A nanobody against heat shock protein 15

An isoleucine on a helix of heat shock protein 15 offered the starting nanobody a hydrophobic knob to gather its CDR3 around, within a site that also took in loop and strand residues. The target is a ribosome-associated protein from Pseudomonadota, and the sequence used may be one domain of it. All structures and binding effects described here were computed, and none was measured.

Target: MEKNDGVRLDRWLWSARFFKTRQNAADAVRSGRVLINEQRTKPAKTVRTGDKLQIRKAAFRYLIEVTVLTEKRVGPAIAASLYRESDESLQARRTLQEQMKAQRSSTRIQKGRPSKRDRRLIERLHGRGH

Starting nanobody: EVQLVESGGGLVQAGGSLRLSCAASGSNIRINNMRWYRQAPGKQRELVASIWYDGGTAYVDSVKGRFTISRDNAENTLYLQMNSLKPEDTAVYYCWDLDISGGLTEYWGQGTQVTVSS

The two are predicted to dock like this:
């Protein structure tokens, strides 16, 4: 039986363990915290291998490519193999975290607050996180 | 029956190199996702490197720039080239195969010992 080349986005996000429940995944999609191929979408959107997802969780963004489809929630090791996060995404998250830590420590000691320019840079890296 | 057999481990001095092999049978590694894991004495098994069916790779930070995962589809064999080895790399190294067409079934090899002396 040919079943087939797509899974609901909210189901896949749950299967891959990005969210603890399908409702949490659906909420994230509806609020625009999950984009598919750079577009806002609905929880019921069909996901296929090769689709690019941008997932916002807290201050960080995850850019991933879907590599394996399943409707089952699998264990953490297998879940991490259902997608591939780009090196760019990993590096961007690390850089932002270190910049925020360094800027807060340095600015707080000398001036107490980060400069307006530094704050705007941090917000740009978070995307539209306001 | 899927079998994964690691080889190429051994004793090497710090700064040296080793190439690990994982020969697969009963599974076509060309269409699978595969990984190397390692487990040092008294520690939990940890991911070292991953390769996806399309050739994409990823590495844990402690080995980036020193280790390279690759595969030879004609020989149905996964490799780990380990350069600039450190005593901290001492561990049993395990091959991992995810058989996607077989219902997302994972398989493990028996492991090969790598010992890096200072």
């Amino acid at each position: 039986m040919e079943k087939n080349d797509g899974v609901r986005l909210d189901r896949w996000l749950w299967s891959a363990r990005f969210f603890k429940t399908r409702q949490n995944a659906a909420d994230a999609v509806r609020s625009g915290r999950v984009l598919i191929n750079e577009q806002r979408t609905k929880p019921a959107k069909t996901v296929r291998t090769g689709d690019k997802l941008q997932i916002r969780k807290a201050a960080f963004r995850y850019l991933i490519e879907v590599t394996v489809l399943t409707e089952k929630r699998v264990g953490p090791a297998i879940a991490a193999s259902l997608y591939r996060e780009s090196d760019e995404s990993l590096q961007a998250r690390r850089t932002l975290q270190e910049q925020m830590k360094a800027q807060r420590s340095s600015t707080r000691i000398q001036k107490g607050r980060p400069s307006k320019r530094d704050r705007r840079l941090i917000e740009r890296l978070h995307g539209r996180g306001h | 029956e899927v079998q994964l057999v690691e080889s190429g481990g051994g004793l090497v001095q710090a700064g040296g190199s080793l190439r690990l092999s994982c020969a697969a049978s009963g599974s076509n590694i060309r269409i699978n996702n595969m990984r190397w894991y390692r487990q040092a004495p008294g520690k939990q098994r940890e991911l070292v490197a991953s390769i996806w069916y399309d050739g994409g790779t990823a590495y844990v930070d402690s080995v980036k720039g020193r280790f390279t995962i690759s595969r030879d589809n004609a020989e149905n064999t996964l490799y780990l080239q380990m350069n600039s080895l450190k005593p901290e790399d001492t561990a049993v190294y395990y091959c991992w195969d995810l058989d996607i067409s077989g219902g997302l079934t994972e398989y493990w090899g028996q492991g090969t010992q790598v010992t890096v002396s200072s």

Numbering runs sequentially along each chain, without an antibody scheme. That isoleucine, target Ile78, lay against binder Trp96, Leu98 and Glu106, while binder Ile100 and Leu104 rested on target Val68 and Thr70. From CDR1, Asn33 hydrogen-bonded to target Ser81, and Arg35 to the backbone of target Ala77. From CDR2, Trp52 and Tyr53 met target Thr67, with Trp52 also reaching target Tyr83 and Arg84. Binder Asp54 paired with Arg84 but sat near the like charge of target Glu65, and framework Asp61 paired with target Arg94.

Each trial mutated the incumbent, the best design up to that point, and was compared with it. All mutations are in the binder.

Trial 1. Arg30Ser/Tyr53Pro gave a predicted loss. Position 30 in CDR1 had no steady contact with either side chain. Tyr53 had leaned on target Thr67 and hydrogen-bonded to its backbone, and proline did neither. Binder Asn33 also lost a hydrogen bond to target Ser81, although binder Lys64 gained a salt bridge to target Asp87. Removing the tyrosine seemed the likelier cause, and the starting design stayed.

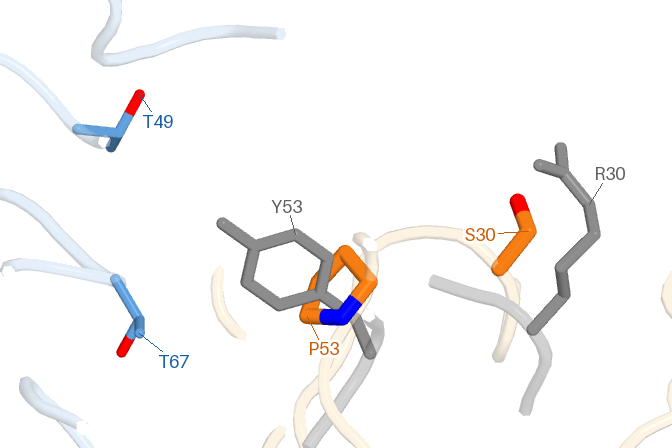
Arg30Ser/Tyr53Pro with target Thr49 and Thr67, with old side chains in gray, new ones in orange and target residues in blue. Here and below, any dashes link polar atoms that lie close in one sampled model; a bond that most other predictions lack is treated as absent in the text.

Trial 2. With Gly56Trp, the nanobody was expected to be a stronger binder. This CDR2 glycine had only grazed target Arg84, whereas tryptophan lay against it. An indole offers a broad face to arginine's aliphatic stem and flat, charged tip, which plausibly explained the gain. The variant became the incumbent.

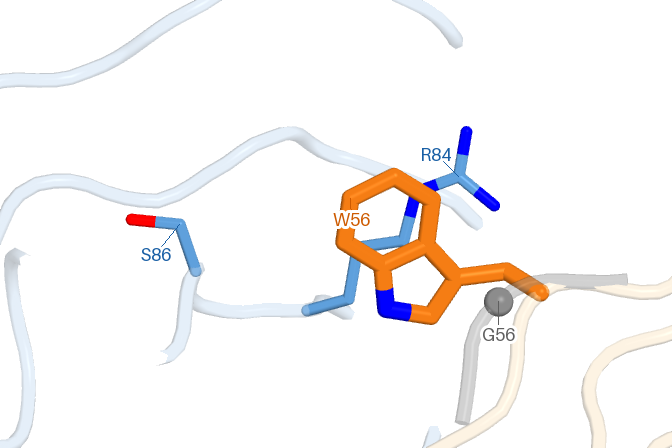
Gly56Trp with target Arg84 and Ser86.

Trial 3. Trp52Phe/Gly103Asp brought a predicted loss. In the incumbent, Trp52 covered target Thr67 and Arg84; phenylalanine kept both and touched Tyr83 too, but neighbouring binder Tyr53 lost its hydrogen bond to the Thr67 backbone. In CDR3, aspartate only brushed target Lys72, as glycine had. The smaller ring may have supported CDR2 less well, though either mutation could have been responsible.

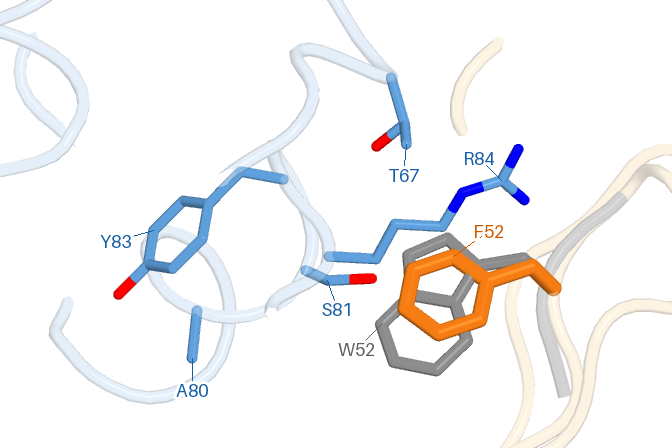
Trp52Phe with target Thr67, Ala80, Ser81, Tyr83 and Arg84.

Trial 4. Arg35Tyr/Tyr53Leu was expected to be a far weaker binder. The variant could not be placed reliably on the target, leaving no new contacts to read. The replaced residues had hydrogen-bonded to the backbone of target Ala77 and Thr67, respectively. Tyrosine lacks arginine's charge and flexibility, and leucine has no polar group, so both anchors may have gone.

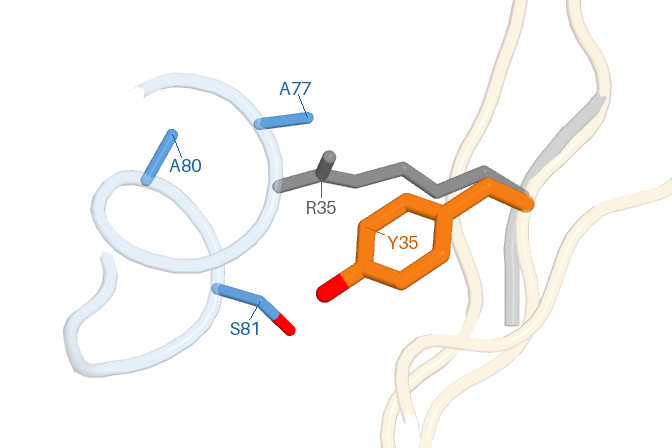
Arg35Tyr, laid onto the earlier design's pose, with target Ala77, Ala80 and Ser81.

Trial 5. A large predicted loss followed Arg35Gln/Leu104Asn, and the binding mode became uncertain. Glutamine can donate hydrogen bonds but is shorter than the arginine that had reached target Ala77. Asparagine put a polar amide where Leu104 had supplied a nonpolar contact with target Thr70. Their shares of the loss could not be separated.

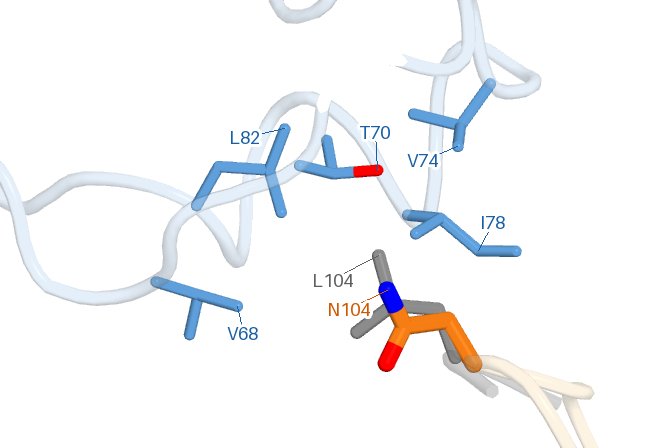
Leu104Asn, laid onto the earlier design's pose, with target Val68, Thr70, Val74, Ile78 and Leu82.

Trial 6. For Tyr53Asp/Glu106Ser, the prediction was a large loss, with no dependable model of the complex. Aspartate removed the ring that had lain on target Thr67. Serine removed most of a side chain that had rested on target Ile78, presumably through its methylene groups. Both shortenings probably left target surface uncovered.

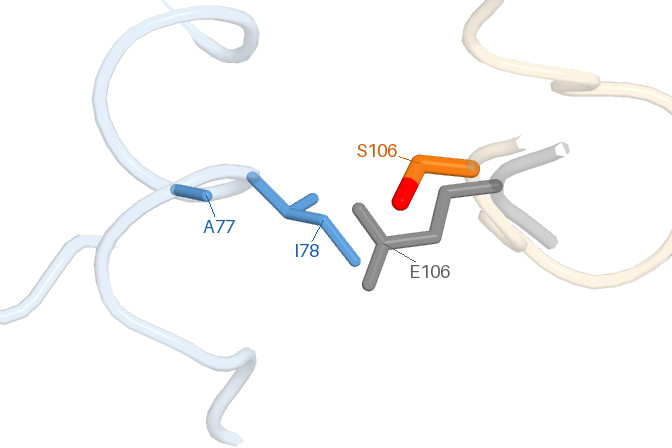
Glu106Ser with target Ala77 and Ile78.

Trial 7. Tyr53Met/Leu104Val was expected to bind much more weakly, and its position on the target was unresolved. Methionine lacks the ring and hydroxyl that tyrosine had presented to target Thr67, while valine might fall short of target Thr70. Hydrophobic character alone was apparently insufficient at one or both positions.

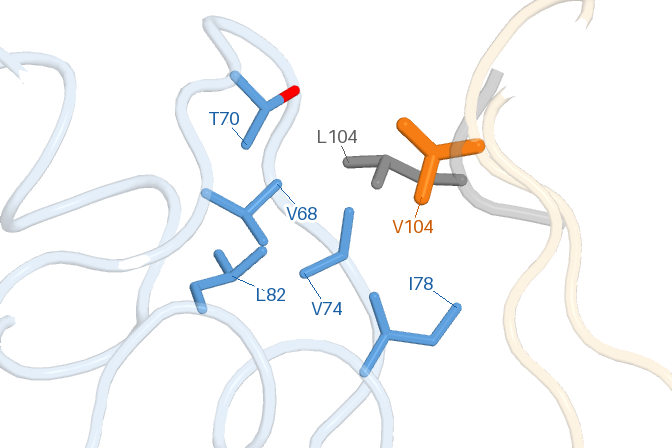
Leu104Val, laid onto the earlier design's pose, with target Val68, Thr70, Val74, Ile78 and Leu82.

Trial 8. Arg35Leu by itself produced a large predicted loss and left no credible docked structure. Leucine cannot make arginine's hydrogen bond to the backbone of target Ala77. Because nothing else was mutated, this tied the loss to position 35 and suggested that a long hydrogen-bond donor helped hold the nanobody against the helix.

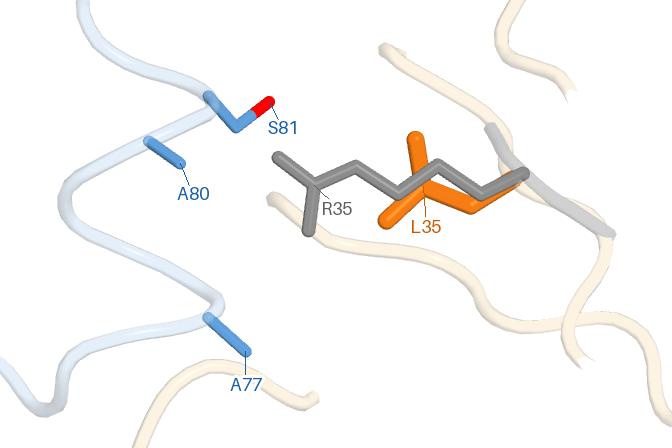
Arg35Leu, laid onto the earlier design's pose, with target Ala77, Ala80 and Ser81.

Trial 9. Asp54Gly/Leu98Ile was expected to be a much weaker binder, and no trustworthy arrangement emerged. Glycine gave up the carboxylate that had paired with target Arg84 and may have loosened CDR2. Isoleucine kept leucine's size but moved the branch nearer the backbone, possibly spoiling the fit on target Ile78. Neither effect was isolated.

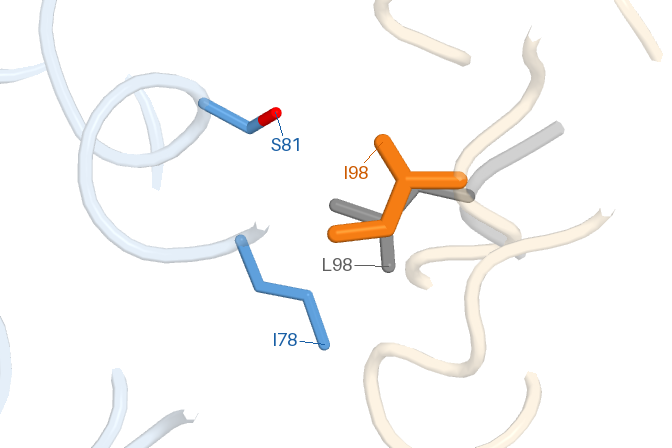
Leu98Ile with target Ile78 and Ser81.

Trial 10. Arg35Gln/Tyr53Phe led to a predicted loss. Glutamine missed the backbone of target Ala77 and only skimmed Ser81. Phenylalanine stayed on target Thr67 without the hydrogen bond, as would follow from removing the hydroxyl. Binder Trp96 picked up contact with Ala77, apparently too little to compensate. The loss was milder than in trial 5, which shared Gln35, suggesting that Leu104Asn was harder to accommodate than Tyr53Phe.

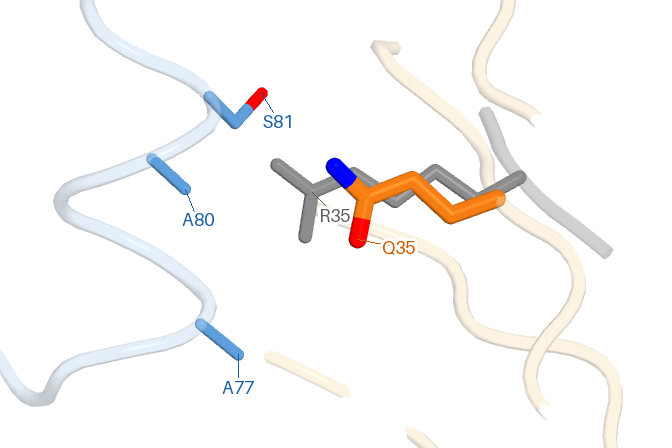
Arg35Gln with target Ala77, Ala80 and Ser81.

Trial 11. Arg30Ser/Ala58Gln yielded a predicted gain. Position 30 again stayed clear of the target. Ala58 in CDR2 had made no lasting contact either, but glutamine hydrogen-bonded to target Asp87 and the backbone of target Glu85. Its longer, neutral amide suited this acidic stretch and was the probable source of the gain, though it was not tested alone. Both mutations joined Trp56 in the new incumbent.

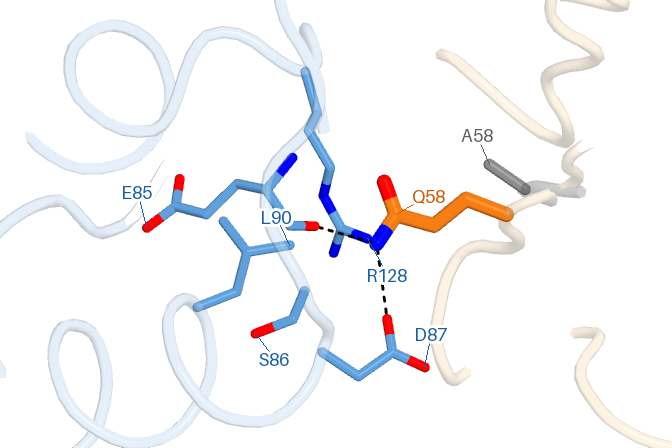
Ala58Gln with target Glu85, Ser86, Asp87, Leu90 and Arg128.

Trial 12. Gly103Tyr was expected to make a weaker binder. Tyrosine had only the same glancing contact with target Lys72 as glycine, so the contacts did not explain the loss. The CDR3 loop may have depended on glycine's backbone freedom.

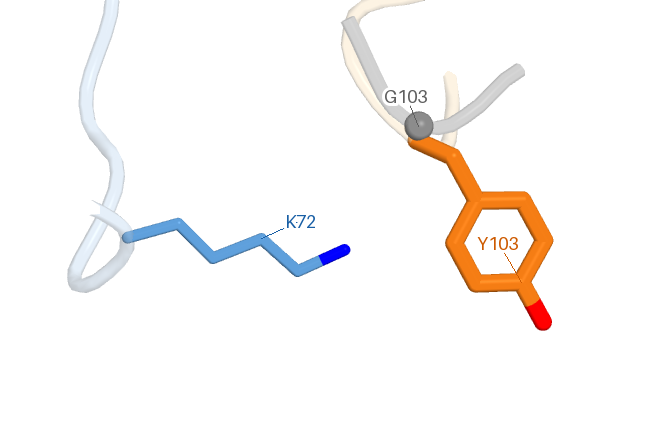
Gly103Tyr with target Lys72.

Trial 13. The predicted loss for Ser101Asp/Glu106Tyr was large. Neither residue at CDR3 position 101 engaged the target steadily. Tyr106 kept glutamate's contact with target Ile78 and added Ala77, so the contacts offered no explanation. Moving a negative charge within CDR3 may have altered the loop in ways that extra packing could not offset.

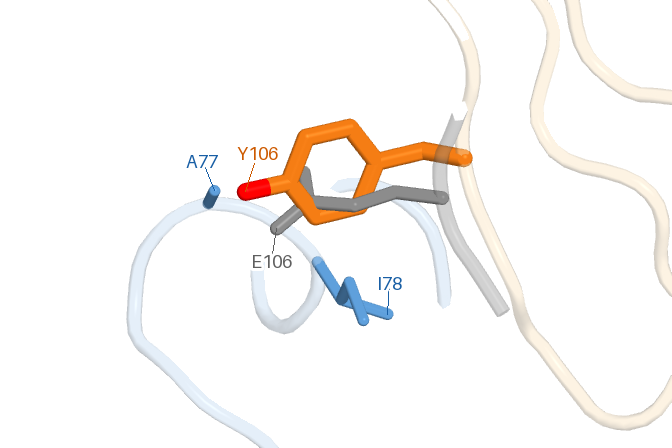
Glu106Tyr with target Ala77 and Ile78.

Trial 14. Leu98His/Gly103Asn was expected to be a far weaker binder. Histidine stayed against target Ile78 and added packing and a hydrogen bond with target Ser81. However, Asn103 drifted from target Lys72, and binder Tyr53 lost its bond to the Thr67 backbone. A polar ring may have suited Ile78 less well than leucine, although losing the glycine could also have contributed.

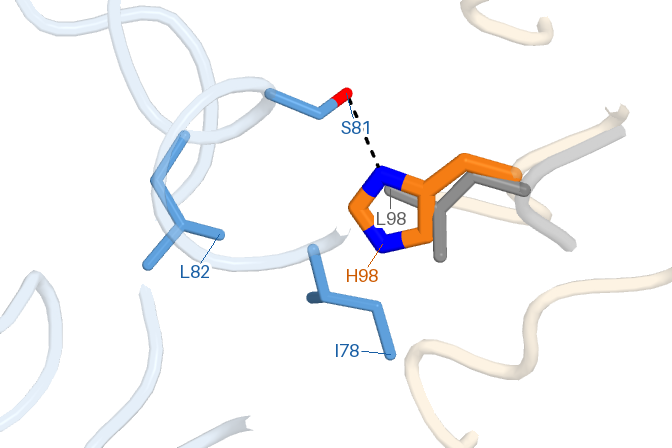
Leu98His with target Ile78, Ser81 and Leu82.

Trial 15. Arg35Ile/Tyr53Arg resulted in a large predicted loss, without a well-defined complex. Isoleucine, like leucine in trial 8, could not hydrogen-bond to target Ala77, which might alone have accounted for the result. Arginine at 53 could donate hydrogen bonds but lacked the aromatic ring that had covered target Thr67.

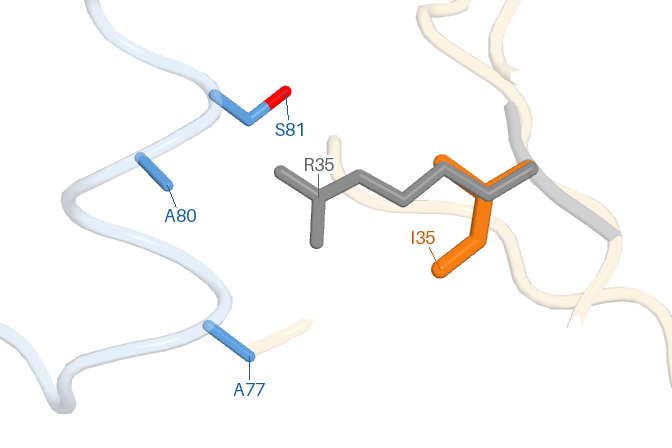
Arg35Ile, laid onto the earlier design's pose, with target Ala77, Ala80 and Ser81.

Trial 16. With Glu106Arg alone, a much weaker binder was expected. Glutamate had sat against target Ile78, but arginine made only marginal contact with it and Ala77. Binder Arg35 shifted its hydrogen bond from Ala77 to target Ser81, binder Asn33 traded a bond to Ser81 for one to target Thr67, and binder Tyr53 lost its bond to the Thr67 backbone. Binder Asp54 also came close to the like charge of target Glu65. The charge reversal seemed to have displaced the whole interface, perhaps by repelling Arg35.

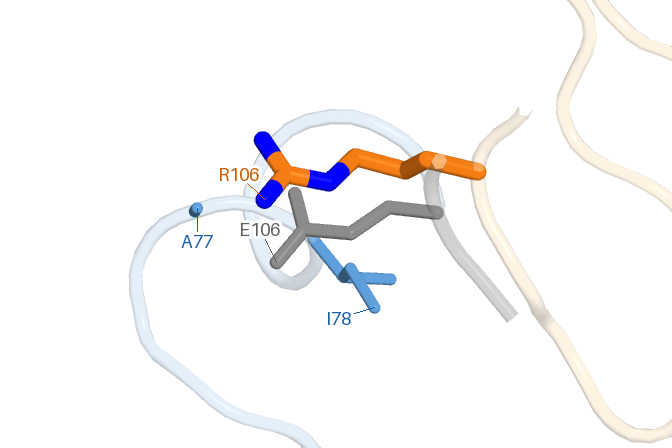
Glu106Arg with target Ala77 and Ile78.

Trial 17. Tyr53Ile/Gly103Ala came out as a large predicted loss. Isoleucine retained none of tyrosine's steady contact with target Thr67. Ala103 formed a backbone hydrogen bond with target Lys72, which glycine had scarcely reached. That bond apparently could not make up for the missing tyrosine and any cost of stiffening the loop.

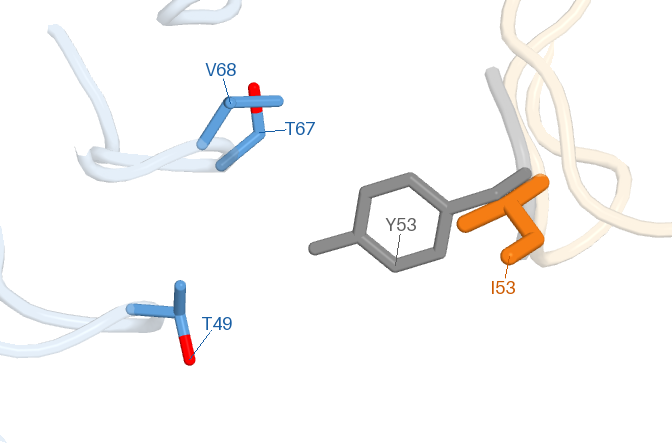
Tyr53Ile with target Thr49, Thr67 and Val68.

Trial 18. Leu98Val/Gly103Glu was expected to bind far more weakly. Valine still touched target Ile78, glutamate formed a salt bridge with target Lys72, and binder Leu104 gained contact with target Leu82, while binder Asn33 lost a hydrogen bond to target Ser81. These changes did not readily explain so large a loss. A salt bridge at the rim may have been worth less than leucine's fit or glycine's flexibility.

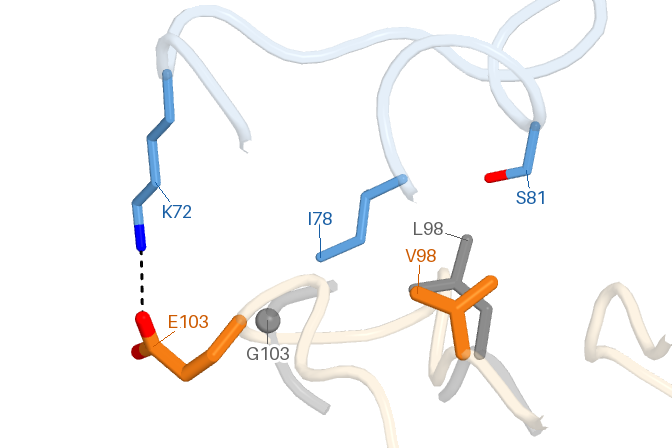
Leu98Val/Gly103Glu with target Lys72, Ile78 and Ser81.

The best design overall was the incumbent from trial 11, carrying Arg30Ser/Gly56Trp/Ala58Gln. It was expected to be a far stronger binder than the start, although its modelled interface was only moderately certain. It kept most of the original contacts, added those of Trp56 and Gln58, and showed a salt bridge from framework Lys64 to target Asp87.

Final nanobody: EVQLVESGGGLVQAGGSLRLSCAASGSNISINNMRWYRQAPGKQRELVASIWYDGWTQYVDSVKGRFTISRDNAENTLYLQMNSLKPEDTAVYYCWDLDISGGLTEYWGQGTQVTVSS

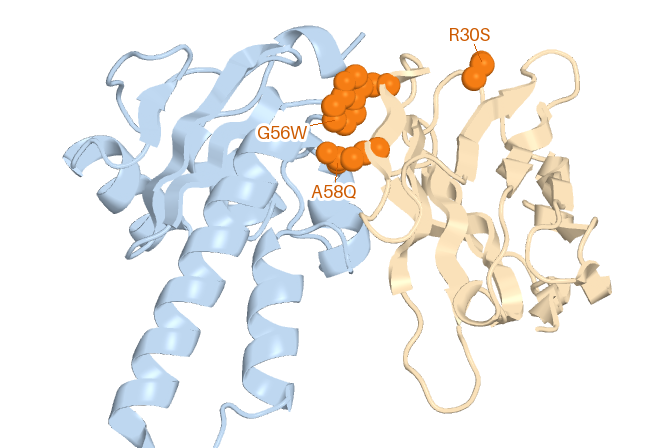
The final complex, with the target in pale blue, the binder in pale orange and side chains that differ from the start as orange spheres.

For this target, the predictions favored preserving the grip on the helix and extending CDR2 along the neighbouring strand. At the helix, they favored a long donor, binder Arg35, for the backbone of target Ala77, with binder Asn33 at Ser81 and binder Trp96, Leu98 and Glu106 around Ile78. Along the strand, they favored an aromatic face, binder Trp56, on target Arg84 alongside Trp52 and the acidic Asp54, and a polar side chain, binder Gln58, long enough to reach target Glu85 and Asp87. They also favored a hydroxyl-bearing ring, binder Tyr53, at target Thr67, and binder Leu104 at Thr70, though positions 52, 53, 54, 58, 98 and 104 were only ever mutated alongside others.

The clearest things to avoid, by these predictions, were a nonpolar side chain at binder position 35, a positive charge at 106 and bulk at 103, where every variant lacking glycine lost ground. Added contacts around target Ile78 or Lys72 brought no predicted gain when they came with the replacement of residues already settled there.